# An antibody Fv against N-succinyldiaminopimelate aminotransferase

Target, N-succinyldiaminopimelate aminotransferase from Actinomycetota: MGDDQHVVEQRARYQARRKVLREALLGAGFRIDHSEAGLYLWATRDEDAWDTAAWLASLGILAAPGTFYGPTGNRHVRMALTATDERIAAAASRLAG

Starting Fv, numbered sequentially along its heavy (H:) and light (L:) chains: VH: QVQLQQPGTELVKPGASVKLSCKASGYTFTDRKMHWVKQRPGQGLEWIGHIEPKNGRANYNEKFKRMATLTVDKSSSTAYMQLSSLTSEDSAVYYCARFPVLGEDPNSYWGQGTSVTVSS VL: EIQMTQTTSSLSASLGDRVTISCRASQDISRFVNWYQQKPDGTVKLLIYYASSLASGVPSRFSGSGSGTDYSLTISNLEQEDIATYFCQQSLRAPATFGGGTKLEIK

Folding the sequences together gives this model.
């Protein structure tokens, strides 16, 4: 019973982080694809994946270029939801601000 | 000291276009987005859109997408907003603003606003 | 689009009073709320960001609180310079949206 409670709370936490980061990415002109691993977002601004990753890095946001995950990812980045709520909020603020 | 300088007034005729300027100083212009906000007399504030000065990419409120165009001139640290096909409902004060960002200088800086009056 | 509602459009209070201005979002905005002061001359200043953080240079008599959909700005020990209109603004979802404003007068 307690183990089920922890799983539910963990899922809710990741869902909240997903919402915050998703909204910020959409507002910055990204498209978010439905391919979900639960802990990551798969996103594109329709530019070269390495250019997108460099731009995000200039905002202090780390993302993996999609080229690491196959040829269909050359215009995507993958962003992790495993960072703290504070770091996710800061990333969203940088994308929006 | 961060400052956003806007001209005070513009008088334009219906159907015309106007290009509003916002000159930034006191920070690295390409580090932060520039936002534009409309305020009609005695009414609330409406977000028009923002522009990334580093690459010129703009994002718009759908309500304004057909009449507003955001640009920048990096060499003069100046943001511009062109408003097209103006009507009397476009008479308003237009602000440029730098919005708060968590974990950095979180302050927000607004220009004094440009009052645009559309009158025949 | 997320709607921000300030149900009180104007408010009158005395010097030294404590005033609370409310703002409700049409959906959870995860504390992505800023509060702005607009003086009668049109000058706009940030007071509070991220629901409760005090902006640099803002007197400590200003504070913000709330979570979810319900947020508030509190001004303690009102001073004459606090005559202004106060706006909440959500920054979670584009387009950014503002409350309708609460005009504060000192009687």
């Amino acid at each position: 019973m307690g183990d089920d409670q922890h799983v539910v709370e963990q899922r809710a936490r990741y869902q909240a982080r997903r919402k915050v980061l998703r909204e910020a990415l959409l507002g910055a002109g990204f498209r978010i694809d439905h391919s979900e691993a639960g802990l990551y977002l798969w996103a594109t601004r329709d530019e070269d994946a390495w250019d997108t990753a460099a731009w995000l890095a200039s905002l202090g946001i780390l993302a993996a270029p999609g080229t690491f995950y196959g040829p269909t990812g050359n215009r995507h980045v993958r962003m992790a939801l495993t960072a703290t709520d504070e770091r996710i909020a800061a990333a969203a603020s940088r994308l929006a601000g | 000291q961060v400052q956003l300088q806007q001209p005070g007034t513009e008088l334009v005729k219906p159907g015309a276009s106007v290009k509003l300027s916002c000159k930034a100083s006191g920070y690295t212009f390409t580090d932060r987005k520039m936002h534009w906000v409309k305020q009609r007399p005695g009414q609330g504030l409406e977000w028009i859109g923002h522009i990334e000065p580093k690459n010129g990419r703009a994002n718009y409120n759908e309500k304004f997408k057909r009449m507003a165009t955001l640009t920048v001139d990096k060499s003069s640290s100046t943001a511009y907003m062109q408003l097209s096909s103006l009507t009397s409902e476009d008479s308003a004060v237009y602000y440029c603003a730098r919005f708060p960002v968590l974990g950095e200088d979180p302050n927000s800086y607004w220009g004094q606003g440009t009052s645009v009056t559309v009158s025949s | 689009e997320i709607q921000m509602t300030q149900t009180t459009s104007s408010l009158s209070a005395s010097l030294g009073d404590r005033v609370t201005i409310s703002c409700r979002a049409s959906q959870d905005i995860s504390r992505f709320v800023n509060w702005y002061q607009q003086k009668p001359d049109g000058t706009v200043k940030l007071l509070i960001y991220y629901a409760s953080s005090l902006a640099s240079g803002v007197p400590s008599r200003f504070s913000g609180s709330g979570s979810g959909t319900d947020y508030s700005l509190t001004i303690s020990n009102l001073e004459q310079e606090d005559i202004a209109t106060y706006f909440c603004q959500q920054s979670l979802r584009a387009p950014a949206t503002f409350g309708g404003g609460t005009k504060l007068e000192i009687k």

Every structure and binding outcome here is computed, and none is measured.

## CDR-H2 and the surface around target Trp55

Round 1 changes H:glutamate 52 to tyrosine. The glutamate forms a salt bridge with target Arg45 and lies against target Trp55, to which it also hydrogen bonds.

The result is a predicted gain, and this design becomes the current lead. H:Tyr52 rests on target Ser58 and Leu59 and hydrogen bonds to the Ser58 backbone. H:Lys33 and H:His35 also gain hydrogen bonds to the backbone near the target's C-terminus. A ring that covers helix surface while offering a hydroxyl probably outweighs the lost ion pair.

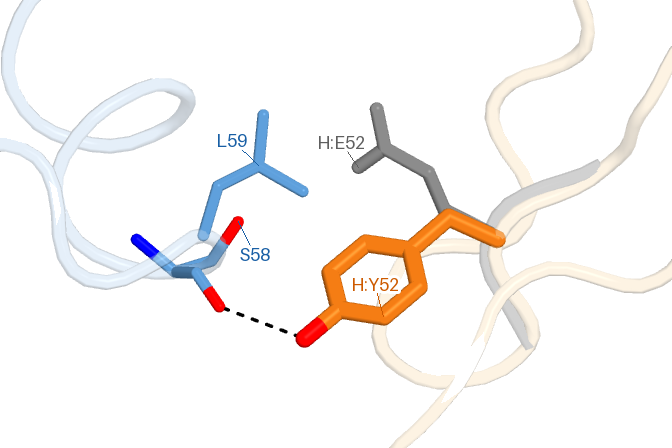
H:glutamate 52 to tyrosine beside target Ser58 and Leu59, with the old binder overlaid on the new pose, the old side chain gray, the new one orange and target residues blue. Here and below, any dashes link polar atoms that lie close in one sampled model; the description keeps to bonds found in a majority of the models.

## The CDR3 loops and their CDR-H2 neighbor

Round 2 combines H:proline 100 to tyrosine, H:valine 101 to leucine, H:glycine 103 to lysine and L:leucine 92 to isoleucine. H:Val101 sits against target Ser93, Arg94 and Gly97, a stretch the proline and glycine only graze. L:Leu92 covers target Val20 and Glu23.

The calculation strongly disfavors the set. No reliable pose emerges, so the loss cannot be assigned to any one change.

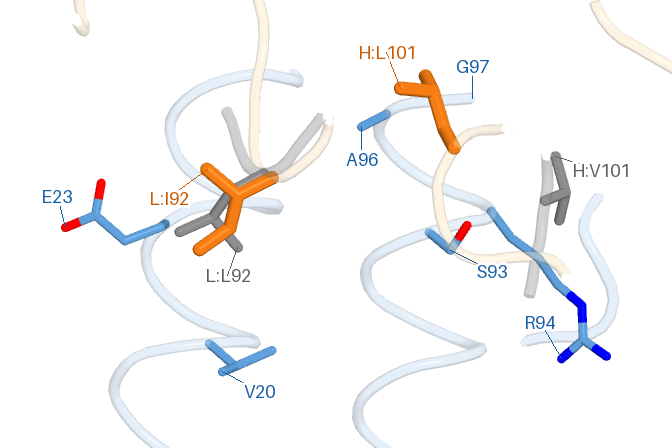
H:valine 101 to leucine and L:leucine 92 to isoleucine, overlaid on the earlier pose near target Val20, Glu23, Ser93, Arg94 and Gly97.

Round 3 changes only H:valine 101 to histidine, at the same contact with target Ser93, Arg94 and Gly97.

Predicted affinity decreases sharply, and the binder cannot be placed with confidence. The site may need a compact nonpolar side chain, which would also fit round 2, although that round does not isolate the leucine.

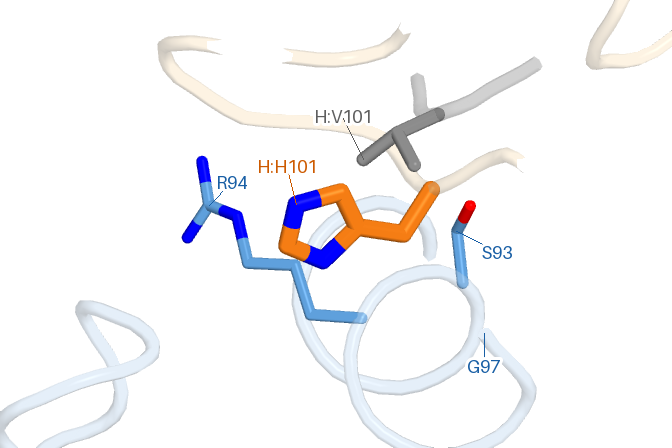
H:valine 101 to histidine with target Ser93, Arg94 and Gly97.

Round 4 changes H:arginine 57 to tyrosine, H:phenylalanine 99 to serine, L:leucine 92 to glutamine and L:alanine 94 to lysine. The arginine pairs with target Glu47, leans on Trp55 and lies near Arg45. The phenylalanine has no consistent target contact, the leucine meets target Val20 and Glu23, and the alanine meets target Gly27.

This variant scores far below the current lead. With no dependable pose, contacts cannot explain why.

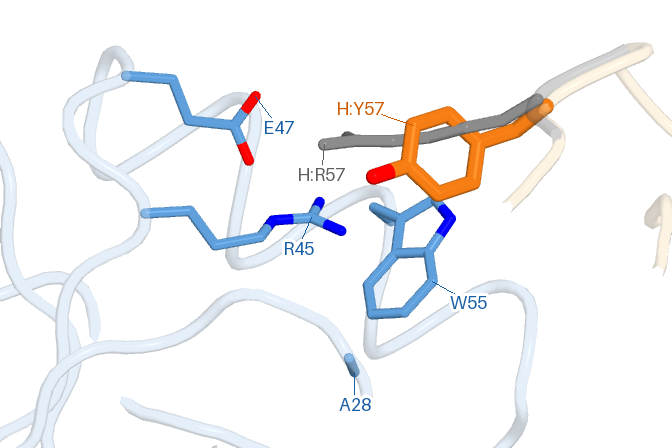
H:arginine 57 to tyrosine, overlaid on the earlier pose near target Ala28, Arg45, Glu47 and Trp55.

Round 5 changes H:glutamate 104 to glutamine in CDR-H3, where the glutamate forms a salt bridge with target Arg94.

The modelled interaction gets stronger, and the change is carried forward. H:Gln104 lies against target Arg94, while H:Asn55 loses a hydrogen bond to target Ser58. Possibly the salt bridge does not repay the cost of stripping water from a carboxylate, a cost that is lower for a neutral amide.

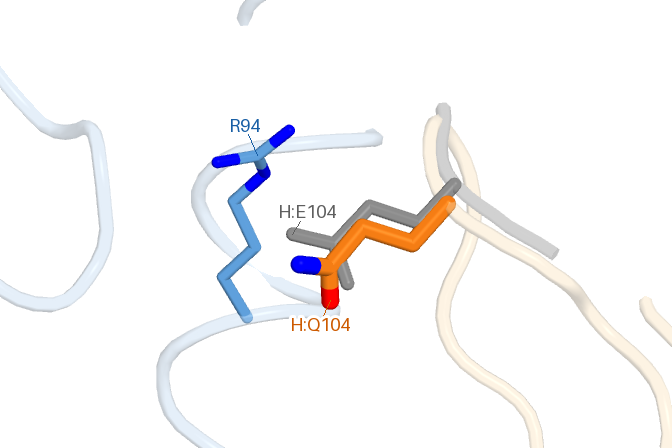
H:glutamate 104 to glutamine beside target Arg94.

Round 6 changes H:leucine 102 to methionine. The leucine rests on target Ala89 and Ser93, and its backbone hydrogen bonds to Ser93.

A predicted loss follows. Methionine keeps these contacts and H:Phe99 now reaches target Gly97, so the contacts alone do not explain it. The more flexible, unbranched chain may fit the helix less snugly.

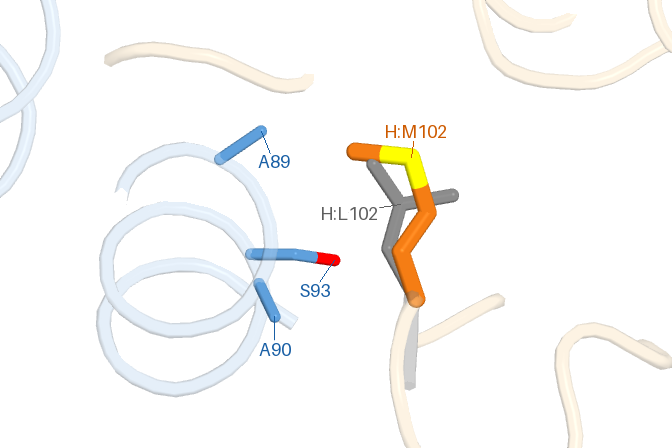
H:leucine 102 to methionine with target Ala89, Ala90 and Ser93.

Round 7 changes H:leucine 102 to glutamine, again over target Ala89 and Ser93.

Here the modelled interaction gets much weaker. Glutamine keeps the backbone hydrogen bond and the contact with target Ser93 but loses Ala89. Together, these rounds suggest that the patch prefers a branched hydrocarbon and tolerates a polar amide poorly.

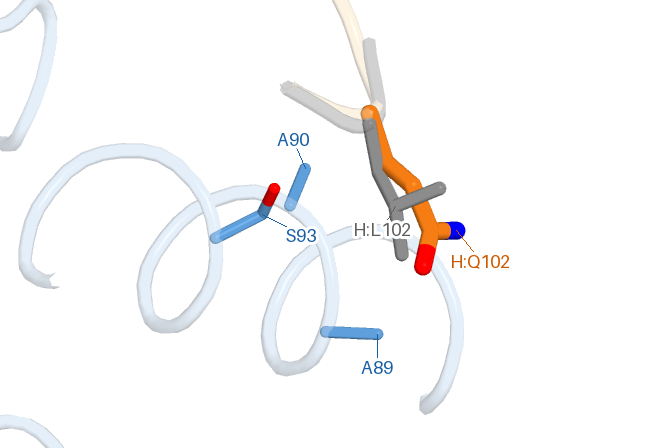
H:leucine 102 to glutamine with target Ala89, Ala90 and Ser93.

## CDR-H2 and the surrounding loops

Round 8 changes H:asparagine 55 to glutamine. In the current lead, the asparagine only brushes target Trp55 and Ser58.

The predicted loss is large. H:Gln55 contacts and hydrogen bonds to target Trp55, but H:Tyr52 trades its hold on target Ser58 for Trp55, and H:Lys33 shifts its backbone partners. The extra methylene seems to disturb its neighbors' arrangement.

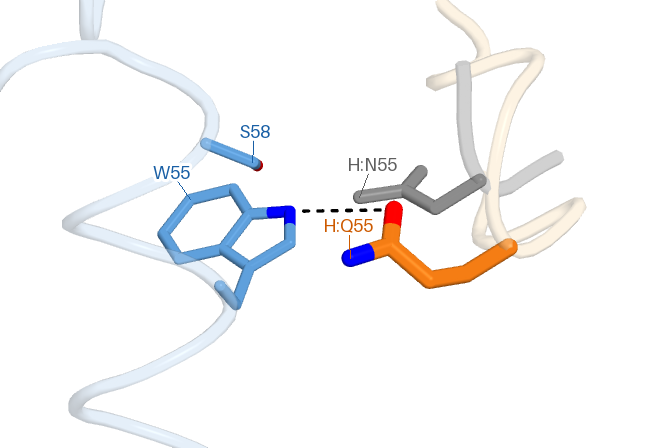
H:asparagine 55 to glutamine beside target Trp55 and Ser58.

Round 9 combines H:methionine 34 to isoleucine, H:glycine 56 to aspartate, H:alanine 58 to isoleucine and L:alanine 96 to leucine. None of the old residues touches the target consistently.

Predicted affinity increases, and all four changes enter the current lead. L:Leu96 just reaches target Ala96, the others still make no stable contact, and H:Asn55 regains its hydrogen bond to target Ser58. Better support for the loops is a plausible cause, but no single change can take the credit.

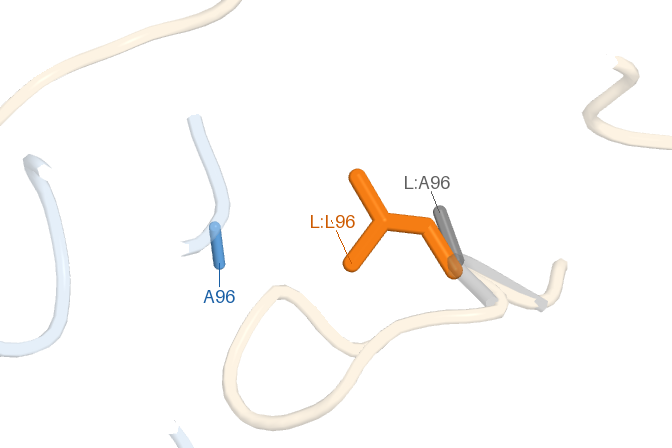
L:alanine 96 to leucine near target Ala96.

Round 10 changes H:tyrosine 52 to arginine. The tyrosine covers target Ser58 and Leu59 and hydrogen bonds to the Ser58 backbone.

Arginine is disfavored by the calculation. It lies against target Trp55 and Leu59 and bonds to the backbone of Arg94 and Leu95. Meanwhile H:Lys33 loses its bond to target Leu95, H:Asn55 its bond to Ser58, and H:Val101 its contact with Gly97. Arginine may compete with the lysine while abandoning target Ser58, which the original glutamate also leaves uncovered.

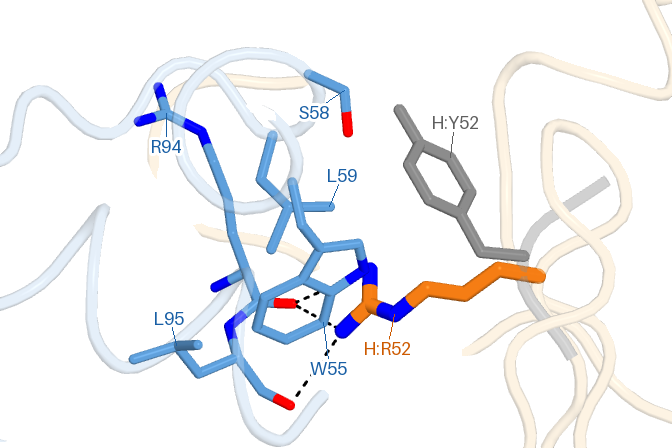
H:tyrosine 52 to arginine among target Trp55, Ser58, Leu59, Arg94 and Leu95.

## The light chain and the helix around target Glu23

Round 11 changes L:arginine 93 to aspartate. This CDR-L3 arginine lies along target Glu23 and Leu26, forming a salt bridge with the glutamate.

The variant scores below the current lead. L:Asp93 gains a hydrogen bond to the backbone of target Gly27 but puts its negative charge beside Glu23. Replacing attraction with repulsion is the likely cost.

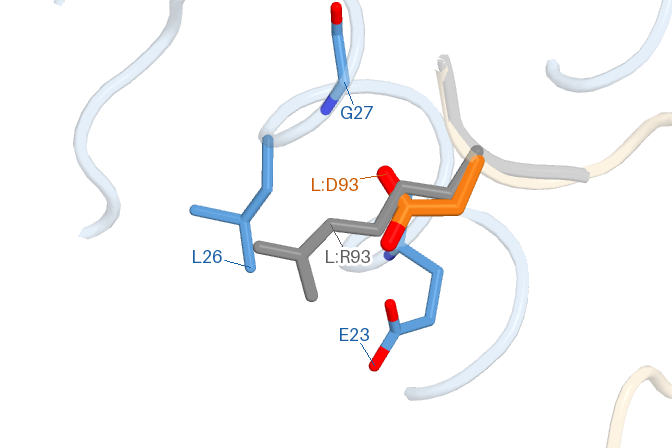
L:arginine 93 to aspartate with target Glu23, Leu26 and Gly27.

Round 12 changes L:aspartate 28 to asparagine, L:serine 30 to threonine, L:leucine 92 to valine and L:arginine 93 to histidine. The aspartate pairs with target Lys19 and the arginine with target Glu23. The leucine covers target Val20 and Glu23, while the serine skims Val20.

Predicted affinity decreases steeply, and no trustworthy pose remains. Removing the charge pairs while shortening the leucine may loosen this side of the interface, though the effects cannot be separated.

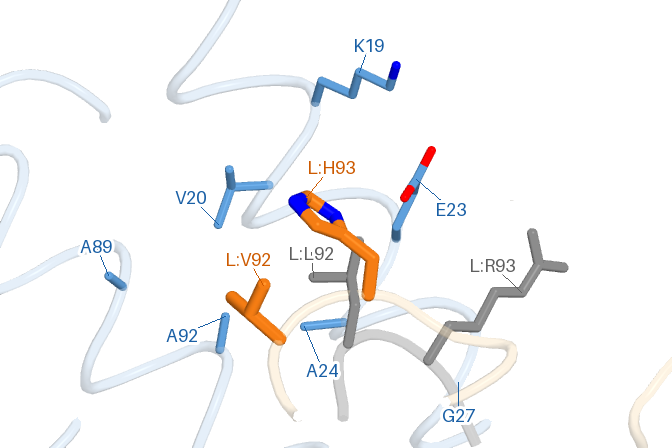
L:leucine 92 to valine and L:arginine 93 to histidine near target Lys19, Val20, Glu23 and Gly27.

## The charge pairs at target Glu47 and Lys19

Round 13 changes H:arginine 57 to tryptophan. The arginine bridges to target Glu47 and touches Trp55, but sits near the like charge of target Arg45.

The variant scores about level with the current lead and is not kept. The indole spreads over target Ala28, Trp55, Leu59 and Leu95, while H:Tyr52 loses its packing against target Ser58. New nonpolar contact and relief of repulsion may just offset what is lost.

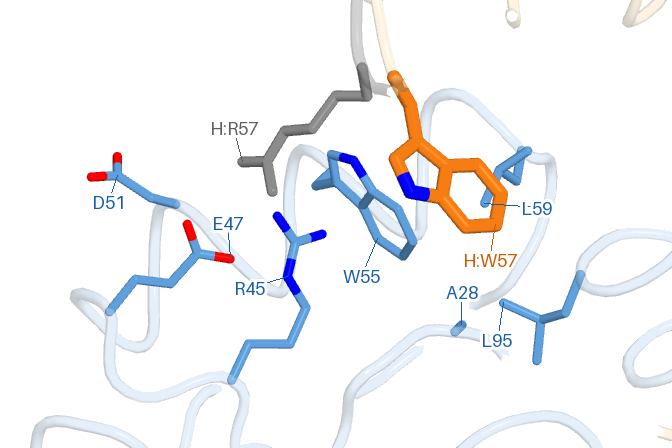
H:arginine 57 to tryptophan among target Ala28, Arg45, Glu47, Trp55, Leu59 and Leu95.

Round 14 changes H:arginine 57 to histidine, at the same site by target Arg45, Glu47 and Trp55.

Predicted affinity is essentially unchanged, so arginine stays. Histidine keeps the contact with target Trp55 and hydrogen bonds to Arg45. The lost salt bridge may be worth little because a repulsion accompanies it.

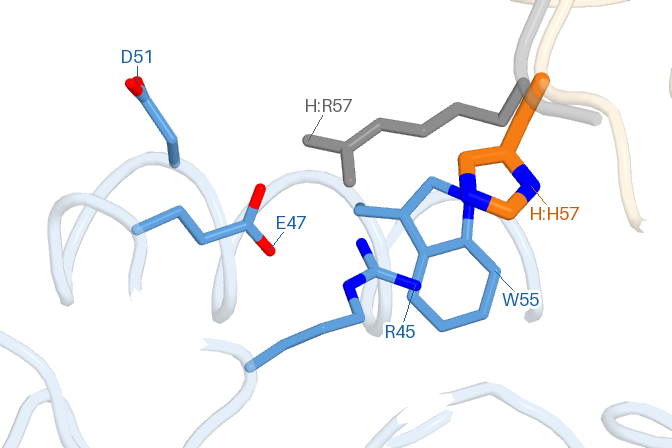
H:arginine 57 to histidine with target Arg45, Glu47, Asp51 and Trp55.

Round 15 changes L:aspartate 28 to glutamate in CDR-L1, where the aspartate touches target Lys19 and forms a salt bridge with it.

The modelled interaction holds about steady, and the change is not adopted. Glutamate still touches the lysine without the bridge, suggesting that this particular pairing contributes little.

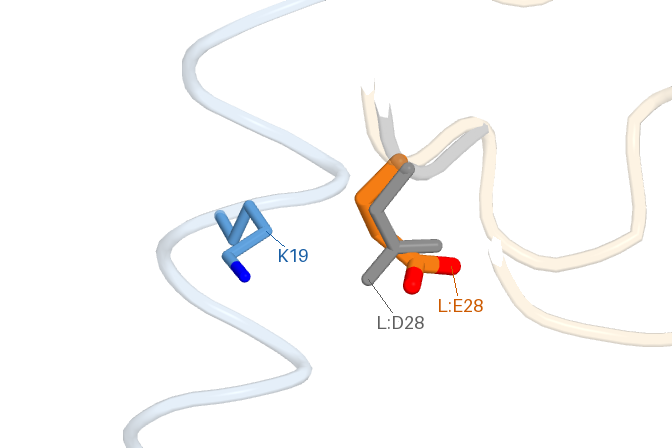
L:aspartate 28 to glutamate beside target Lys19.

## The whole interface

The best design carries the changes from rounds 1, 5 and 9, a large predicted gain over the start: VH: QVQLQQPGTELVKPGASVKLSCKASGYTFTDRKIHWVKQRPGQGLEWIGHIYPKNDRINYNEKFKRMATLTVDKSSSTAYMQLSSLTSEDSAVYYCARFPVLGQDPNSYWGQGTSVTVSS VL: EIQMTQTTSSLSASLGDRVTISCRASQDISRFVNWYQQKPDGTVKLLIYYASSLASGVPSRFSGSGSGTDYSLTISNLEQEDIATYFCQQSLRAPLTFGGGTKLEIK

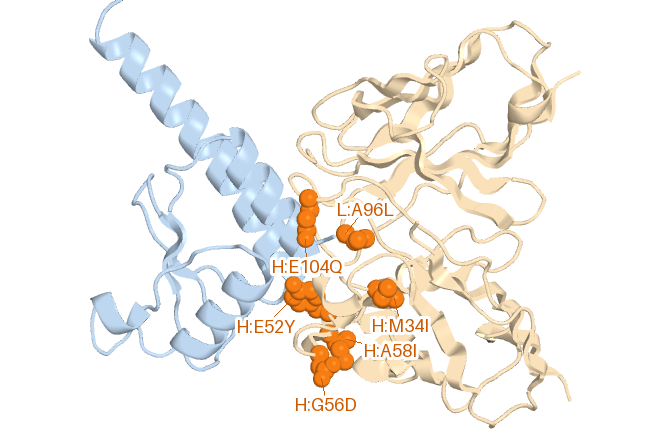
The final complex, with the target pale blue, the binder pale orange and side chains that differ from the start as orange spheres.

On the target's C-terminal helix, the predictions favor branched nonpolar side chains at H:Val101 and H:Leu102, with neutral H:Gln104 against target Arg94. H:Lys33 and H:His35 hydrogen bond to the nearby target backbone, though neither is varied. Around target Ser58 and Leu59, the calculation prefers aromatic H:Tyr52 beside the short amide of H:Asn55. At target Glu23 it prefers positive L:Arg93 to an acid, with L:Leu92 covering target Val20 alongside.

H:Arg57 tolerates tryptophan or histidine, and L:Asp28 tolerates glutamate. The predictions argue against histidine in place of H:Val101, a polar or more flexible replacement for H:Leu102, and longer side chains in place of H:Tyr52 or H:Asn55 that gain hydrogen bonds at their neighbors' expense.